# Side-chain changes in a minibinder directed at a DUF309 protein

Target, a DUF309 domain-containing protein from a Pseudomonadota bacterium: MPIQKFDPFEDRLSRDIRNTLSKSLMKALDSRDLAIVEKTAGIYLHQDIPAPYLGYIRDRLERYRMSLDTIRQKKLTDPFTEALALWDNHLFFEVHERLEKIWMTAEGDQKKALQAMIRAAGFYIHLAHGNTKAAHSMADKAASALNLWGRALPNFTALNTLVKKLHTHDPVPPELLNS

Starting minibinder, 71 residues: MKFSDMTVEEQLEYAKEQLKELEESGDDSLDTEIQKDYLRRFIRYIEKAIENGDPEDDIEFLVEMHAIYIL

Predicted structure:
């Protein structure tokens, strides 16, 4: 019964909160307005839920605000570049979800490169939760695909740095927007 | 059996059994409806990829991508 930490891989409520907040962020990115995220978080914050859940929600609200501030300040209008802003705030699940939407309609080398970027976010998601075998498999596939097709991603100056981190299974993610 | 050790067909059956359990639970909560929607999404995209004859690596990626929401 006692919750010990926020872990979507172990606990249904953790997973529900993560999924629901990330979905609200996708809407907030489209509108450039955090109101939907704040409303969504409020549903949980008005309940008597254990501290690890509250801590996660508050952490995400702050990181979402920081990411949207960066997106506005830098006038980013491209969803891929928006995802890099999310990445630099260590929002790997949200990066994963944002890139899925672009990937769905992408073609050719760009689709393969976006697939690799989704796997790169997956590496850091799984690594953070101790799923080391899955994480390393995703990192290896992502590095290989980015070596072949990563240049299809426009204005992605951090490509080589990311490939090196993935190839070495480096647990410290690179900054992708600000490098 | 661990989800990652299953074949794609076994992963589909697992997702269908989970969905059936939730549908039969009588639980009308928002959280349960959201979980059912993610299970339906997993099943739909993976079955469509198999039906289309997509390459094995593409199907593997779809499983990786969609499973994170339901595990």
């Amino acid at each position: 019964m006692p919750i010990q930490k926020f872990d979507p891989f172990e606990d249904r409520l953790s997973r529900d909160i993560r999924n629901t907040l990330s979905k609200s962020l996708m809407k907030a990115l489209d509108s450039r307005d955090l109101a939907i995220v704040e409303k969504t978080a409020g549903i949980y914050l008005h309940q008597d839920i254990p501290a690890p859940y509250l801590g996660y929600i508050r952490d995400r609200l702050e990181r979402y605000r920081m990411s949207l501030d960066t997106i506005r300040q830098k006038k980013l209008t491209d969803p891929f570049t928006e995802a890099l802003a999310l990445w630099d705030n260590h929002l790997f699940f949200e990066v994963h979800e944002r890139l899925e939407k672009i990937w769905m309609t992408a073609e050719g080398d760009q689709k393969k490169a976006l697939q690799a970027m989704i796997r790169a976010a997956g590496f850091y998601i799984h690594l953070a939760h101790g799923n080391t075998k899955a994480a390393h498999s995703m990192a290896d596939k992502a590095a290989s695909a980015l070596n072949l097709w990563g240049r299809a991603l426009p204005n992605f100056t951090a490509l080589n740095t990311l490939v090196k981190k993935l190839h070495t299974h480096d647990p410290v993610p690179p900054e992708l927007l600000n490098s | 059996m661990k989800f990652s050790d299953m074949t794609v067909e076994e992963q589909l059956e697992y997702a269908k059994e989970q969905l059936k359990e939730l549908e039969e639970s009588g639980d009308d909560s928002l959280d349960t409806e959201i979980q059912k929607d993610y299970l339906r999404r997993f099943i739909r995209y993976i079955e469509k990829a198999i039906e289309n004859g997509d390459p094995e690596d593409d199907i593997e990626f779809l499983v990786e991508m969609h499973a994170i929401y339901i595990l």

The site is mostly helical. Binder helix 3 lies against a largely nonpolar surface that includes target Phe9, Phe93, Trp103, Ile118 and Ile125, bordered by target Glu100, Arg119 and Lys141. Binder helix 2 meets a more polar stretch around target Asp16, Asn19 and Thr20. All structures and outcomes here reflect a computational model's assessment of the interface, not experiments.

## The end of helix 3 and the Trp103 patch

Round 1 introduces His66→Tyr and Ile68→Met, which together are expected to enhance affinity. Binder His66 has no stable partner, whereas tyrosine rests against target Glu100 and hydrogen-bonds to it. Binder Met68 retains the isoleucine's contacts with target Phe9, Phe93, Ile125 and Arg18, and its longer, flexible chain also reaches His96 and His126. Either change could account for the gain, and both are carried forward.

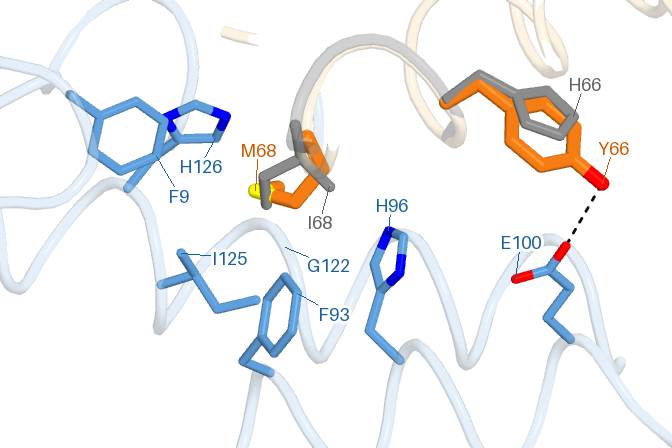
Ile68→Met and His66→Tyr near target Phe9, Phe93, Glu100 and His126, with old side chains gray, new ones orange and target residues blue. Here and below, any dashes link polar atoms that lie close in one sampled model; the text goes by what most predictions agree on, which may be fewer bonds.

Round 2 combines Leu30→Glu, Ile34→Val and Phe61→Tyr, and predicted affinity falls sharply. Binder positions 30 and 34 still touch target Thr20, while Tyr61 keeps the phenylalanine's neighbors, target Trp103, Gln115, Ile118 and Arg119. Binder Met68, however, loses target His96 and His126. Burying a hydroxyl at position 61 may be costly, but the contacts do not single out a cause. The changes are discarded.

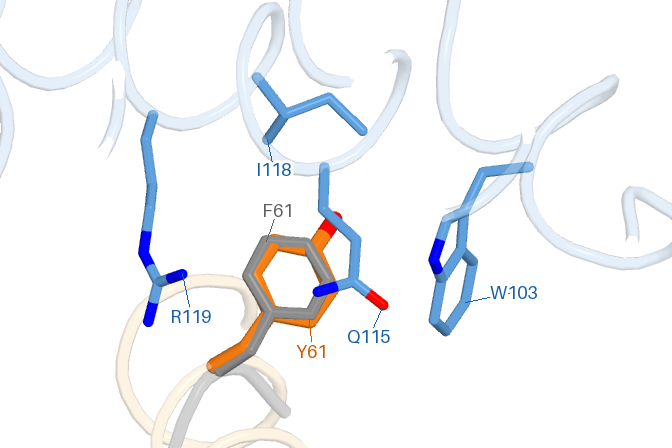
Phe61→Tyr among target Trp103, Gln115, Ile118 and Arg119.

## The charged borders and the nonpolar center

In round 3, Asp31→Lys and Glu60→Gln are expected to leave affinity about the same. Binder Lys31 replaces a like-charge pairing with a salt bridge to target Asp16 but forfeits hydrogen bonds to target Thr20 and Tyr44. Binder Gln60 gives up the bridge to target Lys141. These effects may cancel or may each be small, and neither change is kept.

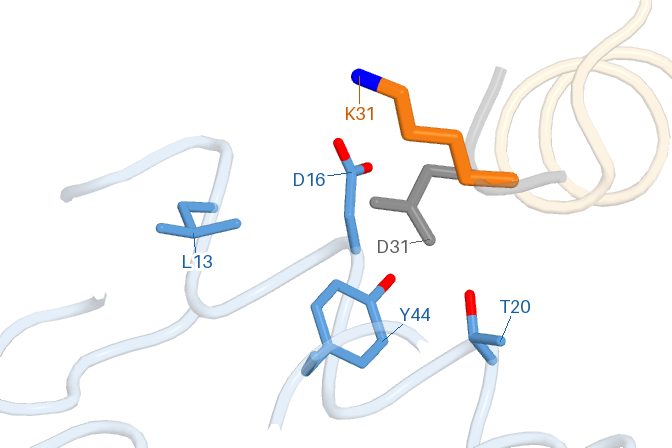
Asp31→Lys beside target Asp16, Thr20 and Tyr44.

Round 4 pairs Glu60→Lys with Met68→Gln and is expected to reduce affinity greatly. Binder Gln68 preserves the backbone hydrogen bond to target Arg18 but none of the methionine's packing, suggesting that a polar amide suits this pocket poorly. Binder Lys60 loses the bridge to target Lys141 and brings positive charge toward a basic patch, which may add to the penalty. Both are dropped.

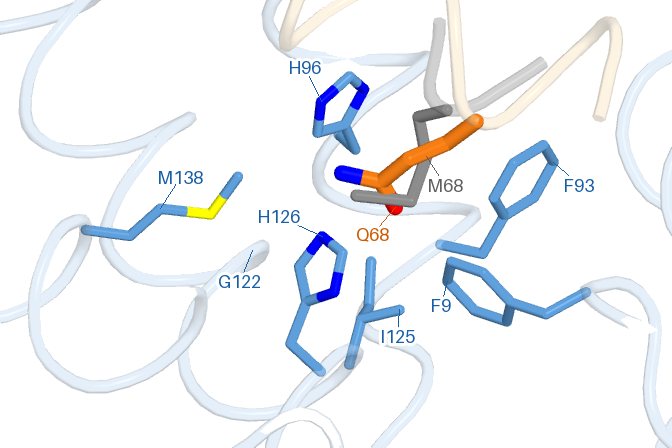
Met68→Gln with target Phe9, Phe93, His96, Ile125 and His126.

With Asp31→Ala, Asp57→Glu and Met65→Leu, round 5 yields higher expected affinity. Binder Ala31 touches target Asp16 without the aspartate's repulsion, while binder Thr32 gains a hydrogen bond to target Arg12. Target Arg119 now pairs with binder Glu60 instead of position 57. Binder Leu65 stays against target Glu100 and Trp103 but leaves His96 and Ile118. Charge relief may help, although it brings no net gain in round 3, and no change is isolated. This becomes the best design so far.

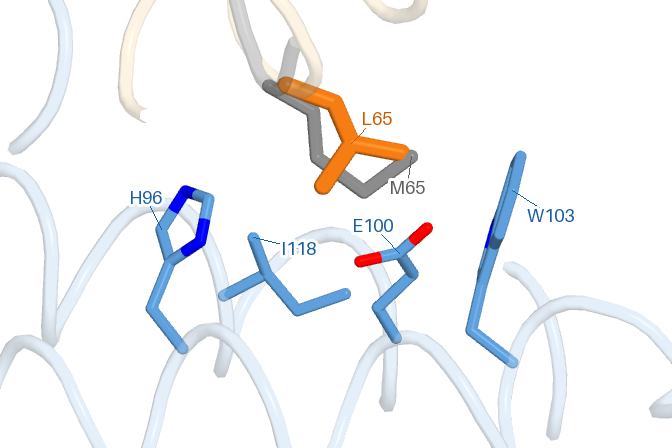
Met65→Leu against target His96, Glu100, Trp103 and Ile118.

## The binder termini and the interface rim

Round 6 tests Ser4→His and Leu71→Gly, with little effect on predicted affinity. Unlike serine, binder His4 settles against target Phe9 and His126, and binder Lys2 gains a salt bridge to target Glu10. Position 71 only grazes the target in either form. The added peripheral contacts bring no evident net benefit, and the changes are not retained.

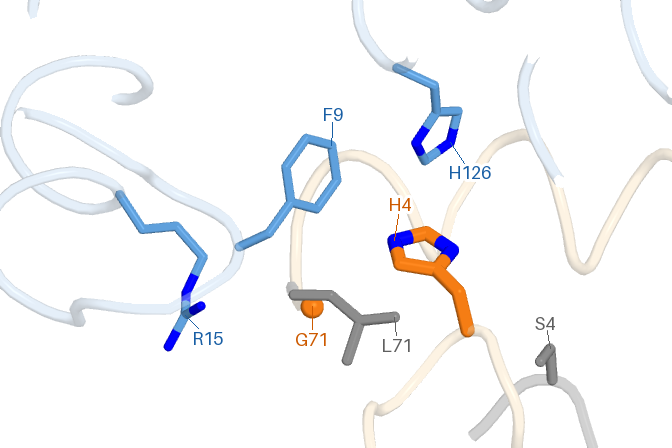
Leu71→Gly and Ser4→His near target Phe9, Arg15 and His126.

Ser4→His returns with Asp58→Met in round 7, and expected affinity is essentially unchanged. Here binder His4 finds no lasting partner, suggesting that its earlier packing is fragile. Binder Met58 merely brushes target Trp103 and Gln115, where aspartate makes no regular contact. The round 5 design stands.

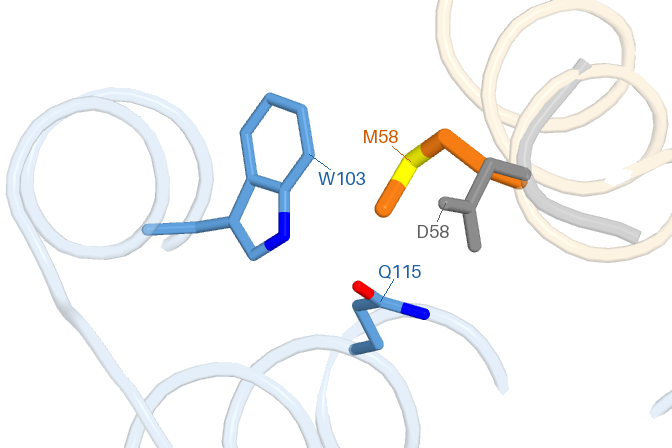
Asp58→Met near target Trp103 and Gln115.

Round 8 makes Asp37→Met, Arg44→Val and Glu57→Asp, a set predicted to be neutral for affinity. Binder position 37 still only skims target Lys23, and binder position 44 stays out of contact. The restored Asp57 bridges to target Arg119 as binder Glu60 lets go of it, apparently an even exchange. None is adopted.

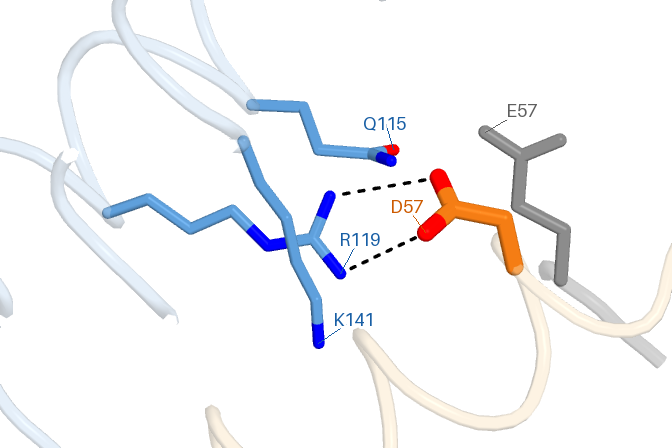
Glu57→Asp with target Gln115, Arg119 and Lys141.

## The helix 3 face and its flanks

For round 9, Arg41→Asn and Tyr69→Phe give about the same expected affinity as the best design so far. Binder Asn41 removes a positive charge near target Lys23. Binder Phe69 loses the hydroxyl's hydrogen bonds to target His96 and Glu100 but still lies against Phe93, His96 and Glu97. The ring may matter more than the hydroxyl, unless the changes offset each other. Neither is kept.

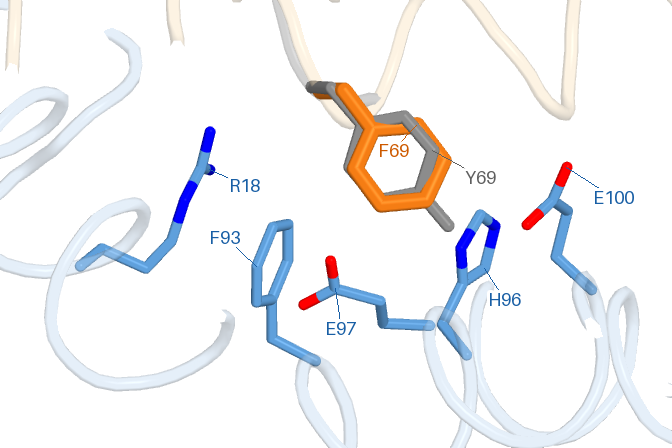
Tyr69→Phe among target Phe93, His96, Glu97 and Glu100.

Round 10 joins Arg41→Asn to Phe61→His and Glu64→Asp, and a large reduction in affinity is expected. Binder His61 hydrogen-bonds to target Arg119 but loses the phenylalanine's packing against Trp103 and Ile118. Binder Asp64 keeps the salt bridges to target Arg119 and Lys141, and Asn41 appears tolerated in round 9. The smaller, more polar ring is therefore the likeliest cause, though it is not tested alone. The set is rejected.

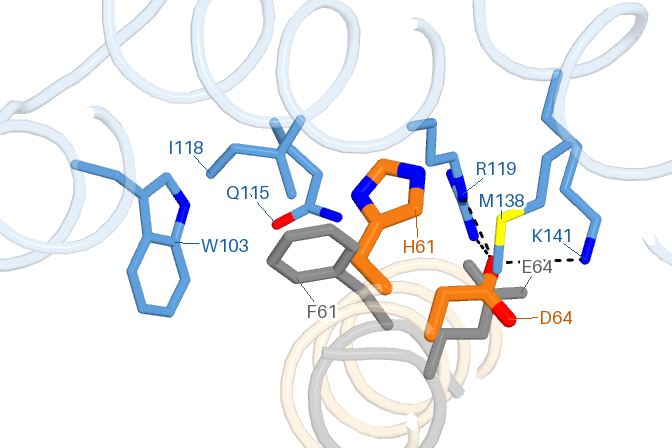
Phe61→His and Glu64→Asp beside target Trp103, Ile118, Arg119 and Lys141.

In round 11, Ser4→His, Glu57→Asp and Leu71→Gly leave predicted affinity level. Binder His4 again meets target Phe9 and His126, Gly71 remains marginal, and binder Asp57 takes target Arg119 from binder Glu60. Combining these rearrangements offers no apparent advantage, so the round 5 design remains in place.

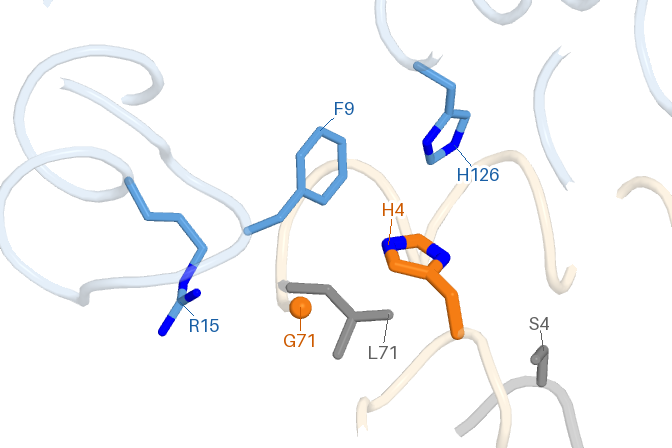
Leu71→Gly and Ser4→His alongside target Phe9, Arg15 and His126.

Thr32→Asp and Glu64→His, in round 12, are expected to reduce affinity. Binder Asp32 trades a hydrogen bond with target Arg12 for a like-charge approach to Asp16. Binder His64 still touches target Met138 and gains a hydrogen bond to His96, but the bridges to Arg119 and Lys141 disappear. Both changes plausibly worsen the charge match, and both are set aside.

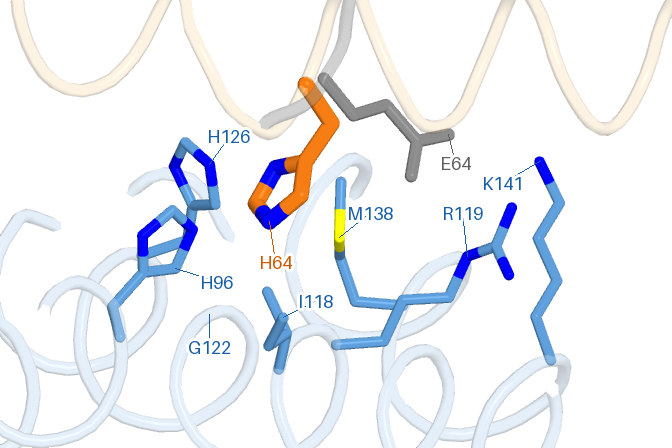
Glu64→His with target His96, Arg119, Met138 and Lys141.

## The helix 2 face and the basic patch

Round 13 applies Ala31→Leu, Ile34→Thr and Tyr66→Val, lowering expected affinity. Binder Leu31 extends its packing from target Asp16 to Ile17, Thr20 and Tyr44. Binder Thr34 exchanges packing against target Thr20 and Lys23 for contact with Asn19 and a hydrogen bond to Thr20. Binder Val66 no longer reaches target Glu100. The losses at 34 and 66 may outweigh the added contacts, and the changes go no further.

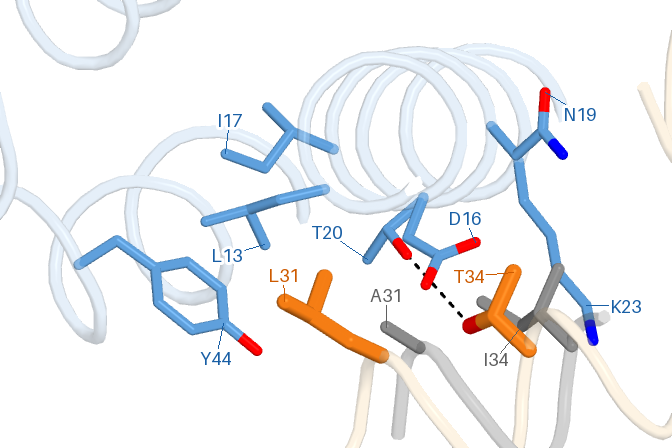
Ala31→Leu and Ile34→Thr along target Asp16, Asn19, Thr20, Lys23 and Tyr44.

Round 14 brings Leu22→Gly and Glu60→Asp, with no appreciable shift in predicted affinity. Binder Gly22 loses only a glancing contact with target Arg12. The shorter Asp60 no longer bridges to target Arg119 and Lys141, but binder Glu57 picks up Arg119, perhaps compensating. Neither change is carried forward.

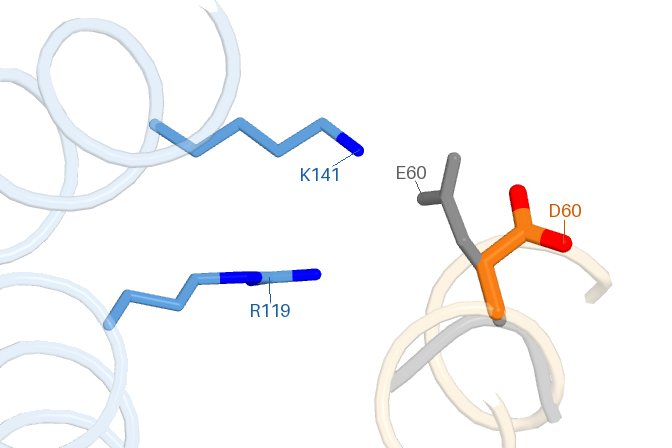
Glu60→Asp near target Arg119 and Lys141.

In round 15, Tyr38→Phe, Tyr45→Arg and Glu64→Pro are expected to reduce affinity substantially. Binder Phe38 touches target Glu97 without the former hydrogen bond, while binder Arg45 keeps target Met104 and adds Trp103 and a bridge to Glu100. Binder Pro64 abandons target Arg119 and Lys141, and binder Leu65 and Tyr69 each lose some packing. Proline may distort helix 3 as well as remove a charge, although the other changes could contribute. The set is discarded.

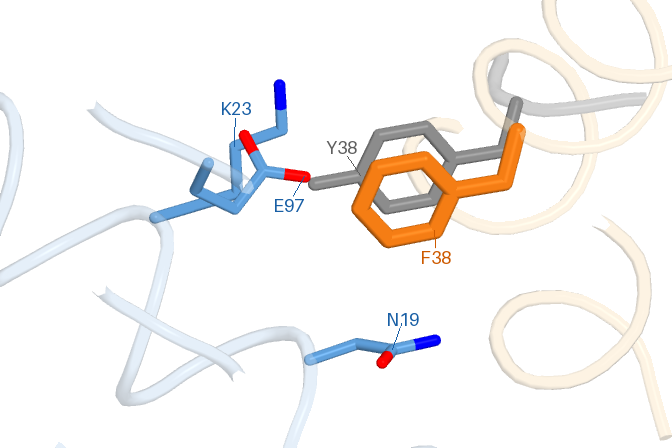
Tyr38→Phe beside target Asn19, Lys23 and Glu97.

## The interface as a whole

The best design overall comes from round 5 and carries Asp31→Ala, Asp57→Glu, Met65→Leu, His66→Tyr and Ile68→Met. Its interface is modelled with confidence, and its expected affinity is far above that of the starting design.

Final sequence: MKFSDMTVEEQLEYAKEQLKELEESGDDSLATEIQKDYLRRFIRYIEKAIENGDPEEDIEFLVELYAMYIL

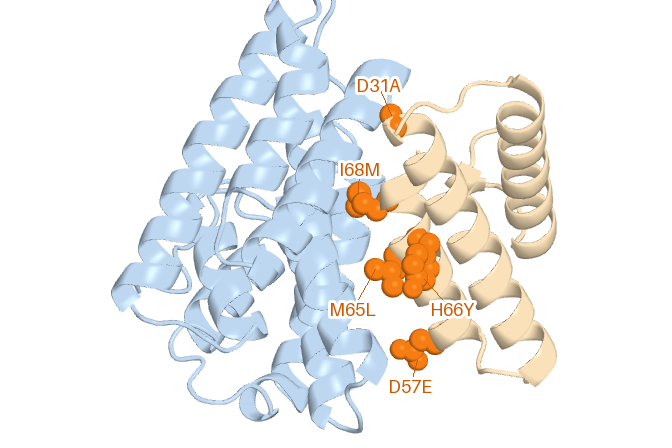
The final complex, with the target pale blue, the binder pale orange and side chains that differ from the start as orange spheres.

The predictions favor a hydrophobic helix 3 face with polar partners at its borders, although each preference is inferred from combined changes. That means phenylalanine at binder position 61 against target Trp103 and Ile118, leucines at 62 and 65 beside it, methionine at 68 among target Phe9, Phe93 and Ile125, and an aromatic ring at 69. They also favor an acid at binder position 64 for target Arg119 and Lys141, and tyrosine at 66 for target Glu100. On helix 2, the preferred combination is Ala31, the hydrogen-bonding Thr32 and the nonpolar Ile34.

The predictions disfavor more polar replacements at binder positions 61 and 68, histidine or proline at 64, and added negative charge near target Asp16. The binder's termini and the choice of acid at 57 and 60 appear permissive, and extra contacts at the rim offer little expected gain in affinity.